# An antibody Fv against a Campylobacter acyl carrier protein

The target, acyl carrier protein from an uncultured Campylobacter species: MKVKVEDILELIKETGVLVDVNTLKSDKILSDQGIDSLDIANIFLNIQEKYDVVIPIEKTQELNSIDKILDYIN

The starting Fv, numbered sequentially along each chain: VH: QVQLVQSGAEVKKPGSSVKVSCKASGYSLNNLVIHWVRQAPGQGLEWMGVILPAFDATDYNQRFKGRVTITADESTSTAYMELSSLRSEDTAVYYCARLEFLLSYIDYWGQGTLVTVSS VL: DIVMTQTPLSLSVTPGQPASISCRSSRSFSSFLDLRRLHWYLQKPGQSPQLLIYKLSNRFIGVPDRFSGSGSGTDFTLKISRVEAEDVGVYYCSQSLHFPITFGQGTKLEIK

Predicted starting complex, target first:
């Protein structure tokens, strides 16, 4: 089952970020869109738990957009 | 197994500052999340803040109103918590505690550092 | 801030009898991910706190199977099926759903 952009947007919303998730672009860097470093860490935690995947710390800087996250987990 | 070793007990006067150290033996700080929690005598646990060195990020309990600064020195695998403008109610045992990367729960705690604030 | 409220605050139990500690949250834990943000810690006399139950119901390594955690919504429970002398201490529930991380007031368990 492939994870879609909308699934990640819902997960980001569930994480409780301040940004309106409807404004997020899937191909843009998350931190450039007002998601701070602590929120990004929580997003990775939630991805690991929801999709039962491991995201090594060295990958977290590379996986800096929704599209890149989707490429890694699909 | 990672061990967290904290600096020794301190006695401080009101209005001064204290800096407690927490050495994480056996791991790079970039692989850890370090929390600071305090416990006043006979009281419960109070979260003070967190540092994520890999994300160059900190967050603090607003109850302390900027009196807390948490830092990390990767070269010595040591985290620090500094509490300024000390008051008698800051008398407590201060714990560092860690989680391997990503924020969820706290799995290991340091031995605690008693800070006594008295005139 | 999310307030965690424990009941009872003190519990005196005959060895071999069950014990139950309640933790109520001021915010509902409504999703699967929310429920993984509830944890229990034990502070034995003279010691640092230690992790007991994480992510609602998972026992930390070395924790006997007589300990169990459960709950949903705002209501959570730690149960000890048969209390032993080594179980004395103060039990704290904790949430990591939102910063600041908060703890319940603690429940002191004693053997009578």
């Amino acid at each position: 089952m492939k994870v879609k952009v909308e699934d990640i947007l819902e997960l980001i919303k569930e994480t409780g970020v301040l940004v309106d998730v409807n404004t997020l672009k899937s191909d843009k860097i998350l931190s450039d869109q007002g998601i701070d470093s602590l929120d990004i860490a929580n997003i990775f935690l939630n991805i690991q738990e929801k999709y039962d995947v491991v995201i090594p710390i060295e990958k977290t800087q590379e996986l800096n957009s929704i599209d890149k996250i989707l490429d890694y987990i699909n | 197994q990672v061990q967290l070793v904290q600096s020794g007990a301190e006695v401080k006067k009101p209005g001064s500052s204290v800096k407690v150290s927490c050495k994480a033996s056996g791991y790079s700080l970039n692989n850890l999340v370090i929390h600071w929690v305090r416990q006043a005598p006979g009281q419960g646990l109070e979260w003070m803040g967190v540092i994520l060195p890999a994300f160059d990020a900190t967050d603090y309990n607003q109850r302390f109103k900027g009196r807390v600064t948490i830092t990390a020195d990767e070269s010595t695998s040591t985290a620090y918590m500094e509490l300024s403008s000390l008051r008698s109610e800051d008398t407590a045992v201060y714990y560092c505690a860690r989680l391997e990367f990503l924020l969820s729960y706290i799995d290991y705690w340091g031995q605690g550092t008693l800070v006594t604030v008295s005139s | 801030d999310i307030v965690m409220t424990q009941t009872p605050l003190s519990l005196s139990v005959t060895p071999g009898q069950p014990a139950s500690i309640s933790c109520r949250s001021s915010r509902s834990f409504s999703s699967f991910l929310d429920l993984r943000r509830l944890h229990w810690y034990l502070q034995k006399p003279g010691q640092s706190p230690q992790l007991l139950i994480y992510k609602l119901s998972n026992r930390f390594i070395g924790v006997p199977d007589r300990f169990s955690g459960s709950g949903s919504g705002t209501d959570f429970t730690l149960k000890i099926s048969r209390v032993e002398a080594e179980d004395v201490g103060v039990y704290y529930c904790s949430q990591s759903l939102h910063f600041p991380i908060t703890f319940g007031q603690g429940t002191k368990l004693e053997i009578k």

The site is mostly helical. Heavy-chain loops cover a largely nonpolar target surface around Leu38, Phe44, Leu45 and Ile57, while light-chain loops meet the target's polar Asn46 and Glu49. All structures and outcomes here are computed predictions, untested by experiment. Each variant is made from, and compared with, the best design so far, called the reference.

## Heavy-chain loops and the light-chain edge

Is the heavy-chain Ala54→Leu/Phe55→Leu plus light-chain His98→Arg variant a weaker or stronger partner?

Result: Stronger, the prediction says, and it becomes the reference. Heavy-chain Leu54 keeps alanine's contact with target Ile57, while Leu55 retains only Ser37 from phenylalanine's broader target footprint. Light-chain Arg98 brushes target Glu14, Thr15 and Gly16, where histidine made no lasting contact. No single mutation can take the credit.

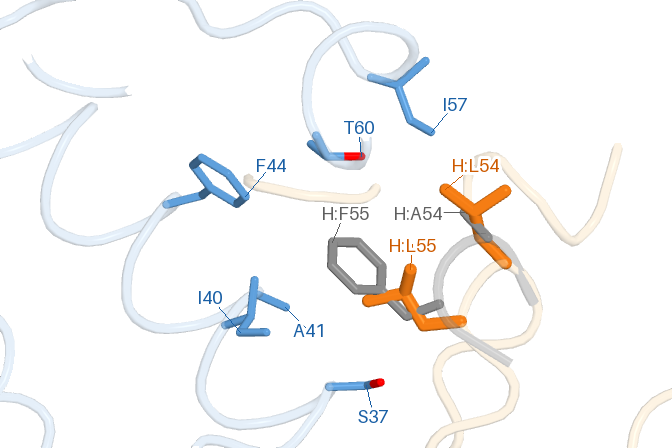
Heavy-chain Ala54→Leu/Phe55→Leu near target Ser37, Ile40, Ala41 and Ile57, with old side chains gray, new ones orange and target residues blue. Only one of the repeated predictions is pictured each time, with dashes for its possible hydrogen bonds; the text follows the consensus of the predictions, so the two can differ.

Is light-chain Arg37→Leu worth synthesizing for tighter binding?

Result: No, it is predicted to bind far worse. Arginine lies against target Leu45, hydrogen-bonds to Asn46 and pairs with Glu49. Leucine can form neither polar bond, a plausible cause, although its own placement is too uncertain to interpret.

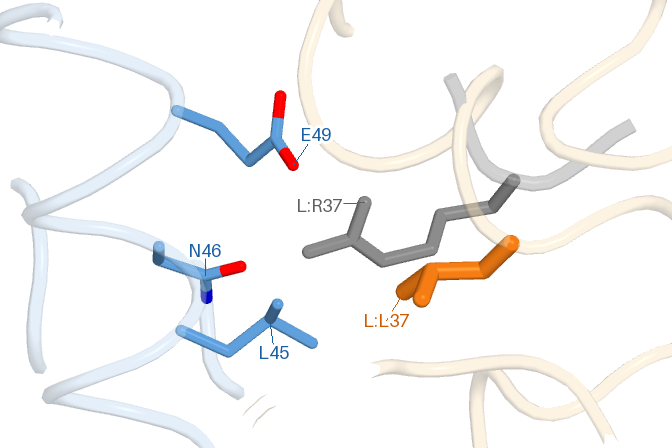
Light-chain Arg37→Leu with target Leu45, Asn46 and Glu49.

Suppose we introduce heavy-chain Leu99→Gln: what happens to binding?

Result: Predicted binding increases, and this variant becomes the reference. Neither residue holds a contact with the target, and light-chain Arg37 even loses its salt bridge to target Glu49. The contacts do not explain the gain.

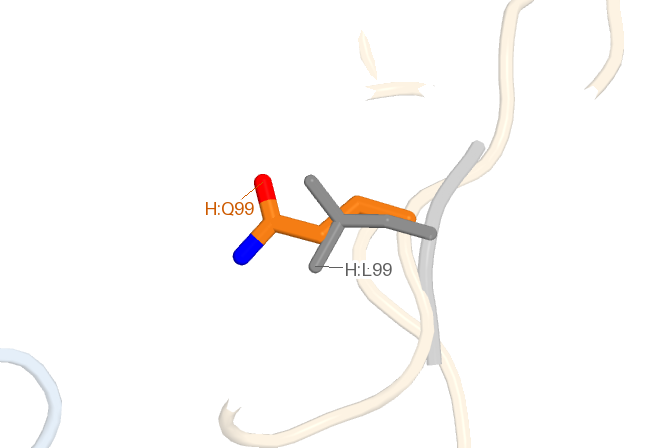
Heavy-chain Leu99→Gln, with no target residue near enough to draw.

Does light-chain Leu33→Ser compromise recognition?

Result: Yes, predicted recognition suffers greatly. Leucine nestles among target Glu14, Asn46, Glu49 and Lys50, whereas serine only grazes Asn46. Light-chain Ser31 and Arg98 also lose hydrogen bonds to Glu14. Even polar side chains offer carbon surface, and leucine's bulk probably uses it to seat the loop.

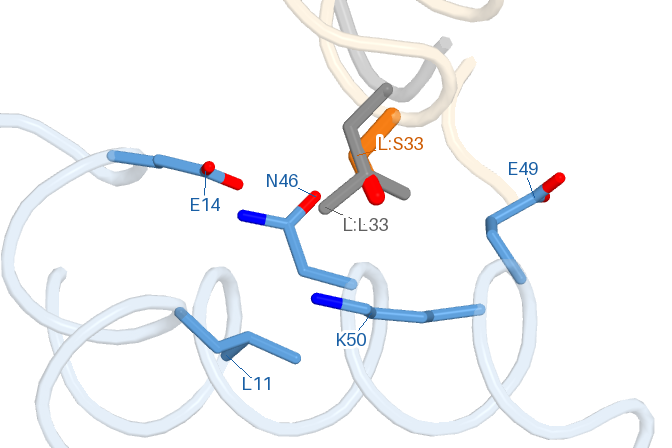
Light-chain Leu33→Ser among target Glu14, Asn46, Glu49 and Lys50.

## CDR-H2 beside target Leu38 and Ile57

Is heavy-chain Asp59→Asn a better, worse or equivalent binder?

Result: Equivalent in the prediction, so the reference stands. Aspartate rests against target Leu38, and asparagine touches it more lightly. With a nonpolar partner, the charge seems to contribute little.

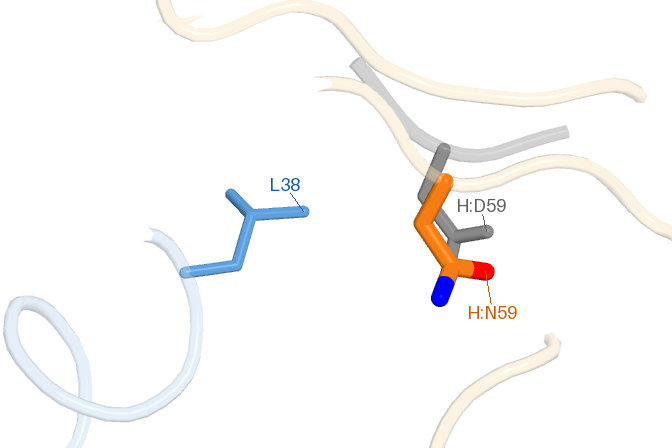
Heavy-chain Asp59→Asn beside target Leu38.

Is the heavy-chain Leu54→Val variant a weaker or stronger partner?

Result: Apparently neither, as modelled, and leucine stays. Both side chains lean on target Ile57, suggesting that either branched hydrocarbon serves.

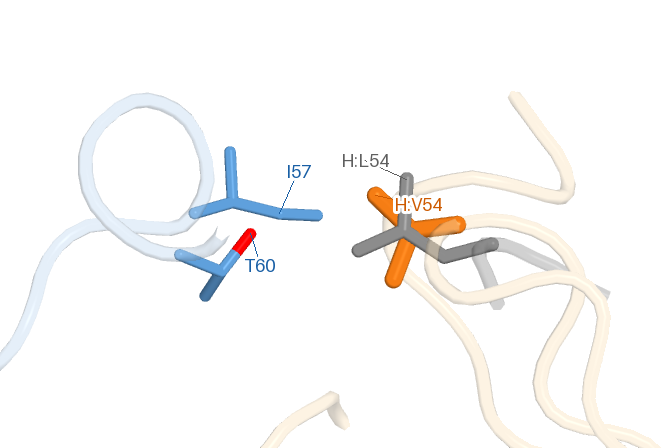
Heavy-chain Leu54→Val near target Ile57 and Thr60.

## CDR-H3 around target Leu45

Is heavy-chain Leu102→Ser worth making for tighter binding?

Result: No, it is expected to bind worse. Leucine fits against target Ala41, Phe44, Gln48 and Ile55, and its backbone hydrogen-bonds to Gln48. Serine gives up all of this and just brushes Leu45, probably leaving a nonpolar patch uncovered.

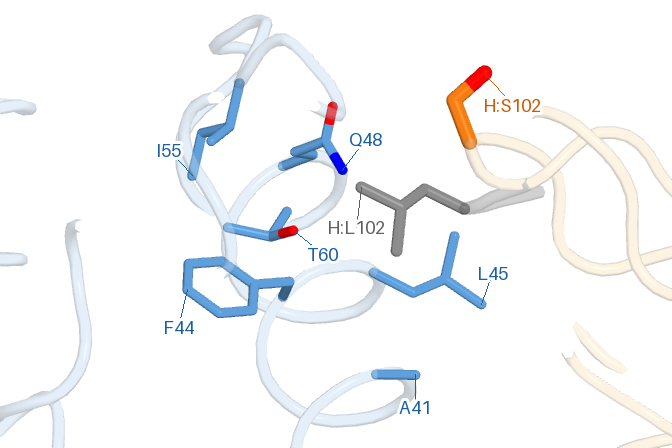
Heavy-chain Leu102→Ser with target Ala41, Phe44, Gln48 and Ile55.

What happens to binding if we introduce heavy-chain Ser104→Asn?

Result: Predicted binding decreases. Both residues touch target Leu45, so the contacts offer no clear reason. A larger polar group may sit poorly against that hydrocarbon.

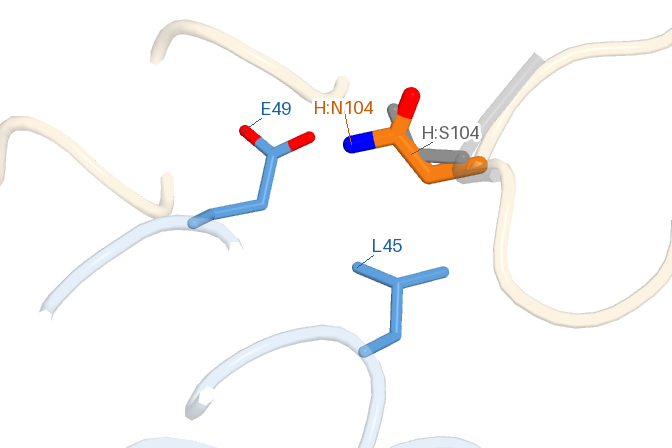
Heavy-chain Ser104→Asn near target Leu45 and Glu49.

Does heavy-chain Leu103→Thr/Ser104→Pro with light-chain Arg36→Ser compromise recognition?

Result: No, computed recognition is about the same, and none is kept. Heavy-chain Pro104 preserves the contact with target Leu45, and position 103 remains peripheral. Light-chain Ser36 replaces a salt bridge to target Glu49 with a hydrogen bond, while neighboring Arg37 picks up the bridge, perhaps compensating.

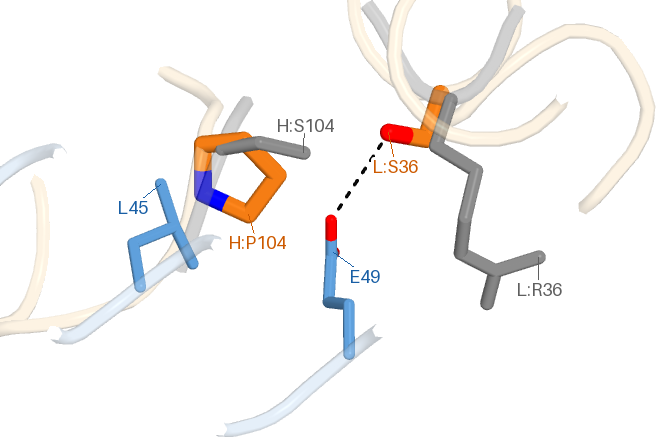
Heavy-chain Ser104→Pro and light-chain Arg36→Ser with target Leu45 and Glu49.

## From target Ser37 across to Glu49

How does heavy-chain Ala57→Gly rate: better, worse or equivalent?

Result: A better binder by prediction, and the new reference. Alanine rests on target Leu38, while glycine only skims Ser37 and Leu38. Yet heavy-chain Leu55 gains a backbone hydrogen bond to target Ser37 and a contact with Gln61. Removing the methyl group may let the loop settle differently.

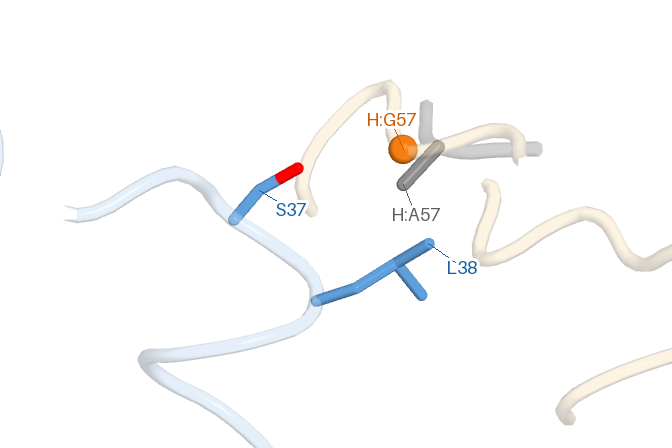
Heavy-chain Ala57→Gly beside target Ser37 and Leu38.

Is the light-chain Arg36→Tyr variant a weaker or stronger partner?

Result: Weaker, the model suggests. Arginine's salt bridge to target Glu49 disappears, and tyrosine finds no lasting contact, although heavy-chain Ser104 gains a hydrogen bond to that glutamate. Since serine kept a bond from this position, staying engaged with Glu49 may matter more than charge itself.

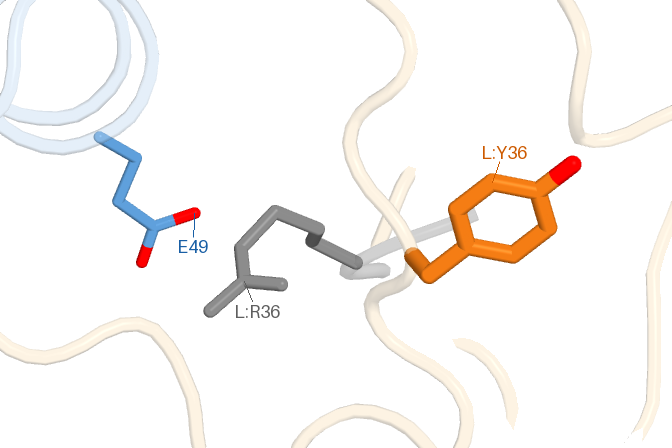
Light-chain Arg36→Tyr near target Glu49.

Is heavy-chain Leu52→Glu/Phe101→Tyr/Ser104→Phe worth synthesizing?

Result: No, predicted binding is far worse. Heavy-chain Glu52 abandons target Leu38 to hydrogen-bond with Ser37, which loses its bond to heavy-chain Leu55. Tyr101 and Phe104 keep their old target partners and add Ala41, and Asn46 and Glu49, respectively. Charge beside a nonpolar patch or crowding could be responsible, but the mutations cannot be separated.

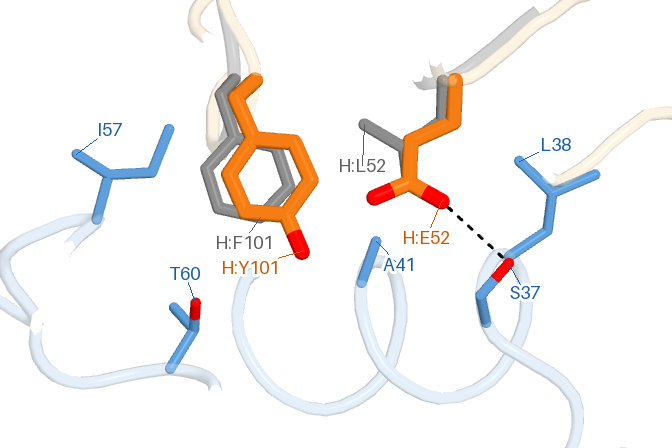
Heavy-chain Leu52→Glu/Phe101→Tyr with target Ser37, Leu38, Ala41, Ile57 and Thr60.

What happens to binding with heavy-chain Leu55→Phe/Leu103→Gly and light-chain Arg98→His?

Result: It decreases in the prediction. Heavy-chain Phe55 spreads over target Ser37, Ile40, Ala41, Phe44 and Thr60 but lacks leucine's backbone bond to Ser37, and Gly103 remains peripheral. Light-chain His98 loses arginine's hydrogen bonds to the backbone of target Glu14 and Thr15. Together, the lost bonds may outweigh the broader packing.

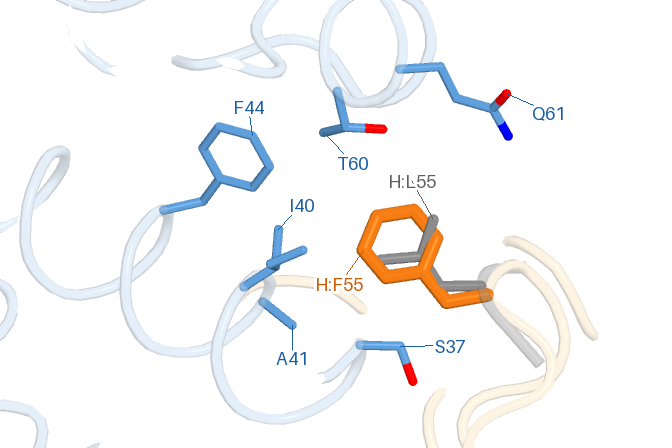
Heavy-chain Leu55→Phe with target Ser37, Ile40, Ala41, Phe44 and Thr60.

Does heavy-chain Leu54→Gln/Leu102→Trp with light-chain Arg37→Ile compromise recognition?

Result: Yes, severely, as computed. Heavy-chain Gln54 still meets target Ile57, and Trp102 covers more surface but loses the backbone bond to target Gln48. Light-chain Ile37 forfeits arginine's hydrogen bonds to target Asn42 and Asn46. That echoes the leucine variant at this position, though the other mutations may contribute.

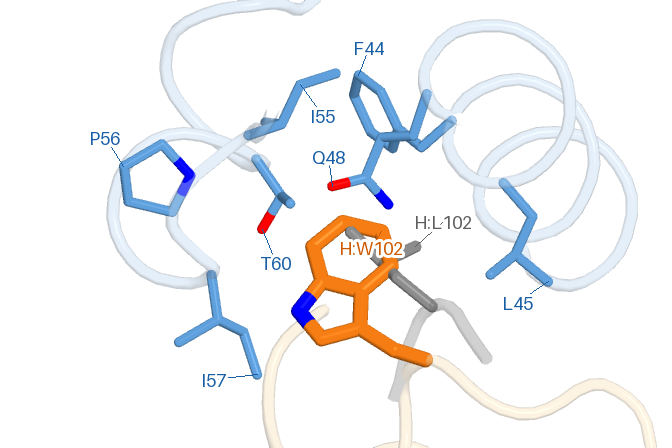
Heavy-chain Leu102→Trp with target Phe44, Leu45, Gln48, Ile55 and Ile57.

## CDR-H3 and the neighboring light-chain loops

Is heavy-chain Glu100→Leu/Leu103→Val with light-chain Arg36→Ser better, worse or equivalent?

Result: Equivalent by prediction, so the reference is unchanged. Heavy-chain position 100 stays off the target, and 103 still only skims target Leu45. Once again light-chain Ser36 hydrogen-bonds to target Glu49 while Arg37 takes over the salt bridge, here giving up its bond to target Asn42.

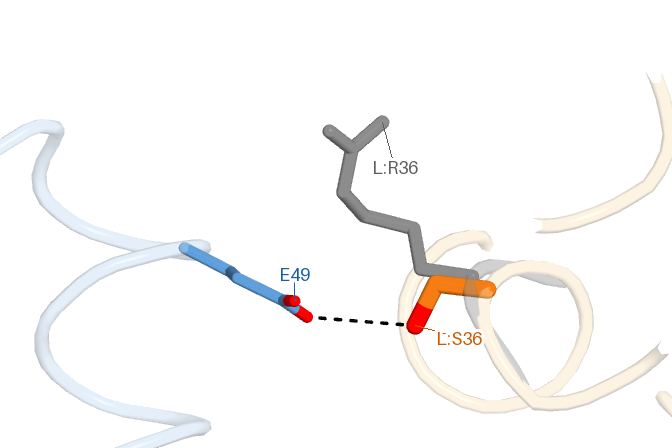
Light-chain Arg36→Ser beside target Glu49.

Is the light-chain Ile101→Tyr variant a weaker or stronger partner?

Result: Neither, it appears from the prediction, and isoleucine stays. Neither side chain settles against the target, so the ring adds no evident grip.

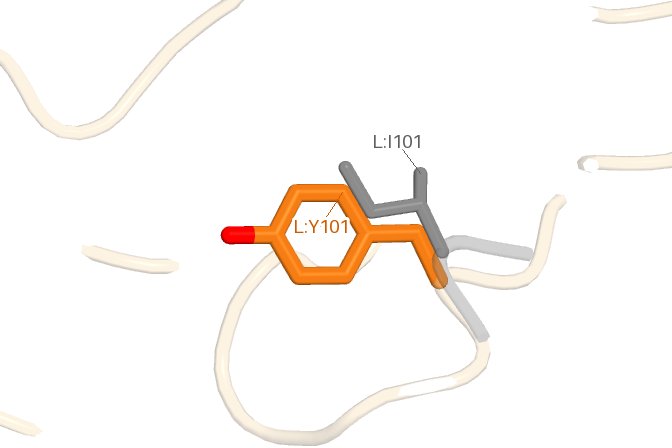
Light-chain Ile101→Tyr, with no target residue within drawing range.

## What this target wants

The best design carries heavy-chain Ala54→Leu/Phe55→Leu/Ala57→Gly/Leu99→Gln and light-chain His98→Arg. It is predicted to bind far better than the start, with a confidently modelled interface.

Its sequence: VH: QVQLVQSGAEVKKPGSSVKVSCKASGYSLNNLVIHWVRQAPGQGLEWMGVILPLLDGTDYNQRFKGRVTITADESTSTAYMELSSLRSEDTAVYYCARQEFLLSYIDYWGQGTLVTVSS VL: DIVMTQTPLSLSVTPGQPASISCRSSRSFSSFLDLRRLHWYLQKPGQSPQLLIYKLSNRFIGVPDRFSGSGSGTDFTLKISRVEAEDVGVYYCSQSLRFPITFGQGTKLEIK

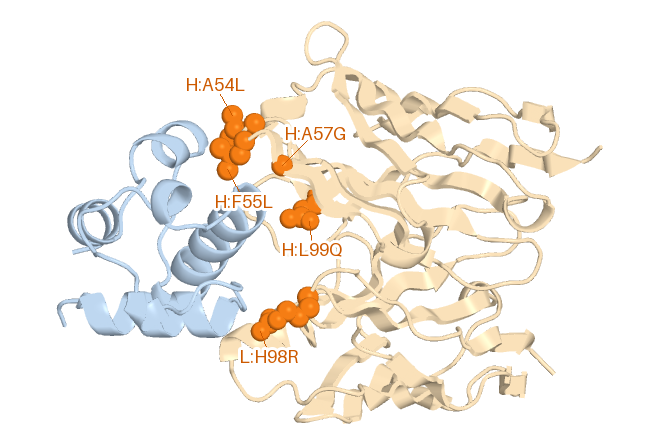
The final complex, with the target pale blue, the binder pale orange and side chains that differ from the start as orange spheres.

On the heavy chain, the predictions favor nonpolar cover: Leu102 against target Ala41 and Phe44, and leucine or valine at 54 against target Ile57. Leu52 and Phe101 also cover target Leu38 and Ile57, respectively, though neither is tested alone. Heavy-chain position 104 seems to suit a compact residue, 57 glycine, and 99 glutamine, the last for reasons the contacts leave open.

On the light chain, they favor Leu33 amid target Glu14, Asn46, Glu49 and Lys50, Arg37 bonding to target Asn42 and Asn46, and a residue at 36 that bonds to target Glu49. Light-chain Arg98 and heavy-chain Leu55 supply hydrogen bonds involving backbone atoms, but their support comes only from combined mutations.

The predictions argue against shrinking heavy-chain Leu102 or light-chain Leu33 to serine, replacing light-chain Arg37 with a hydrocarbon, and adding aromatic bulk merely to touch more of the target.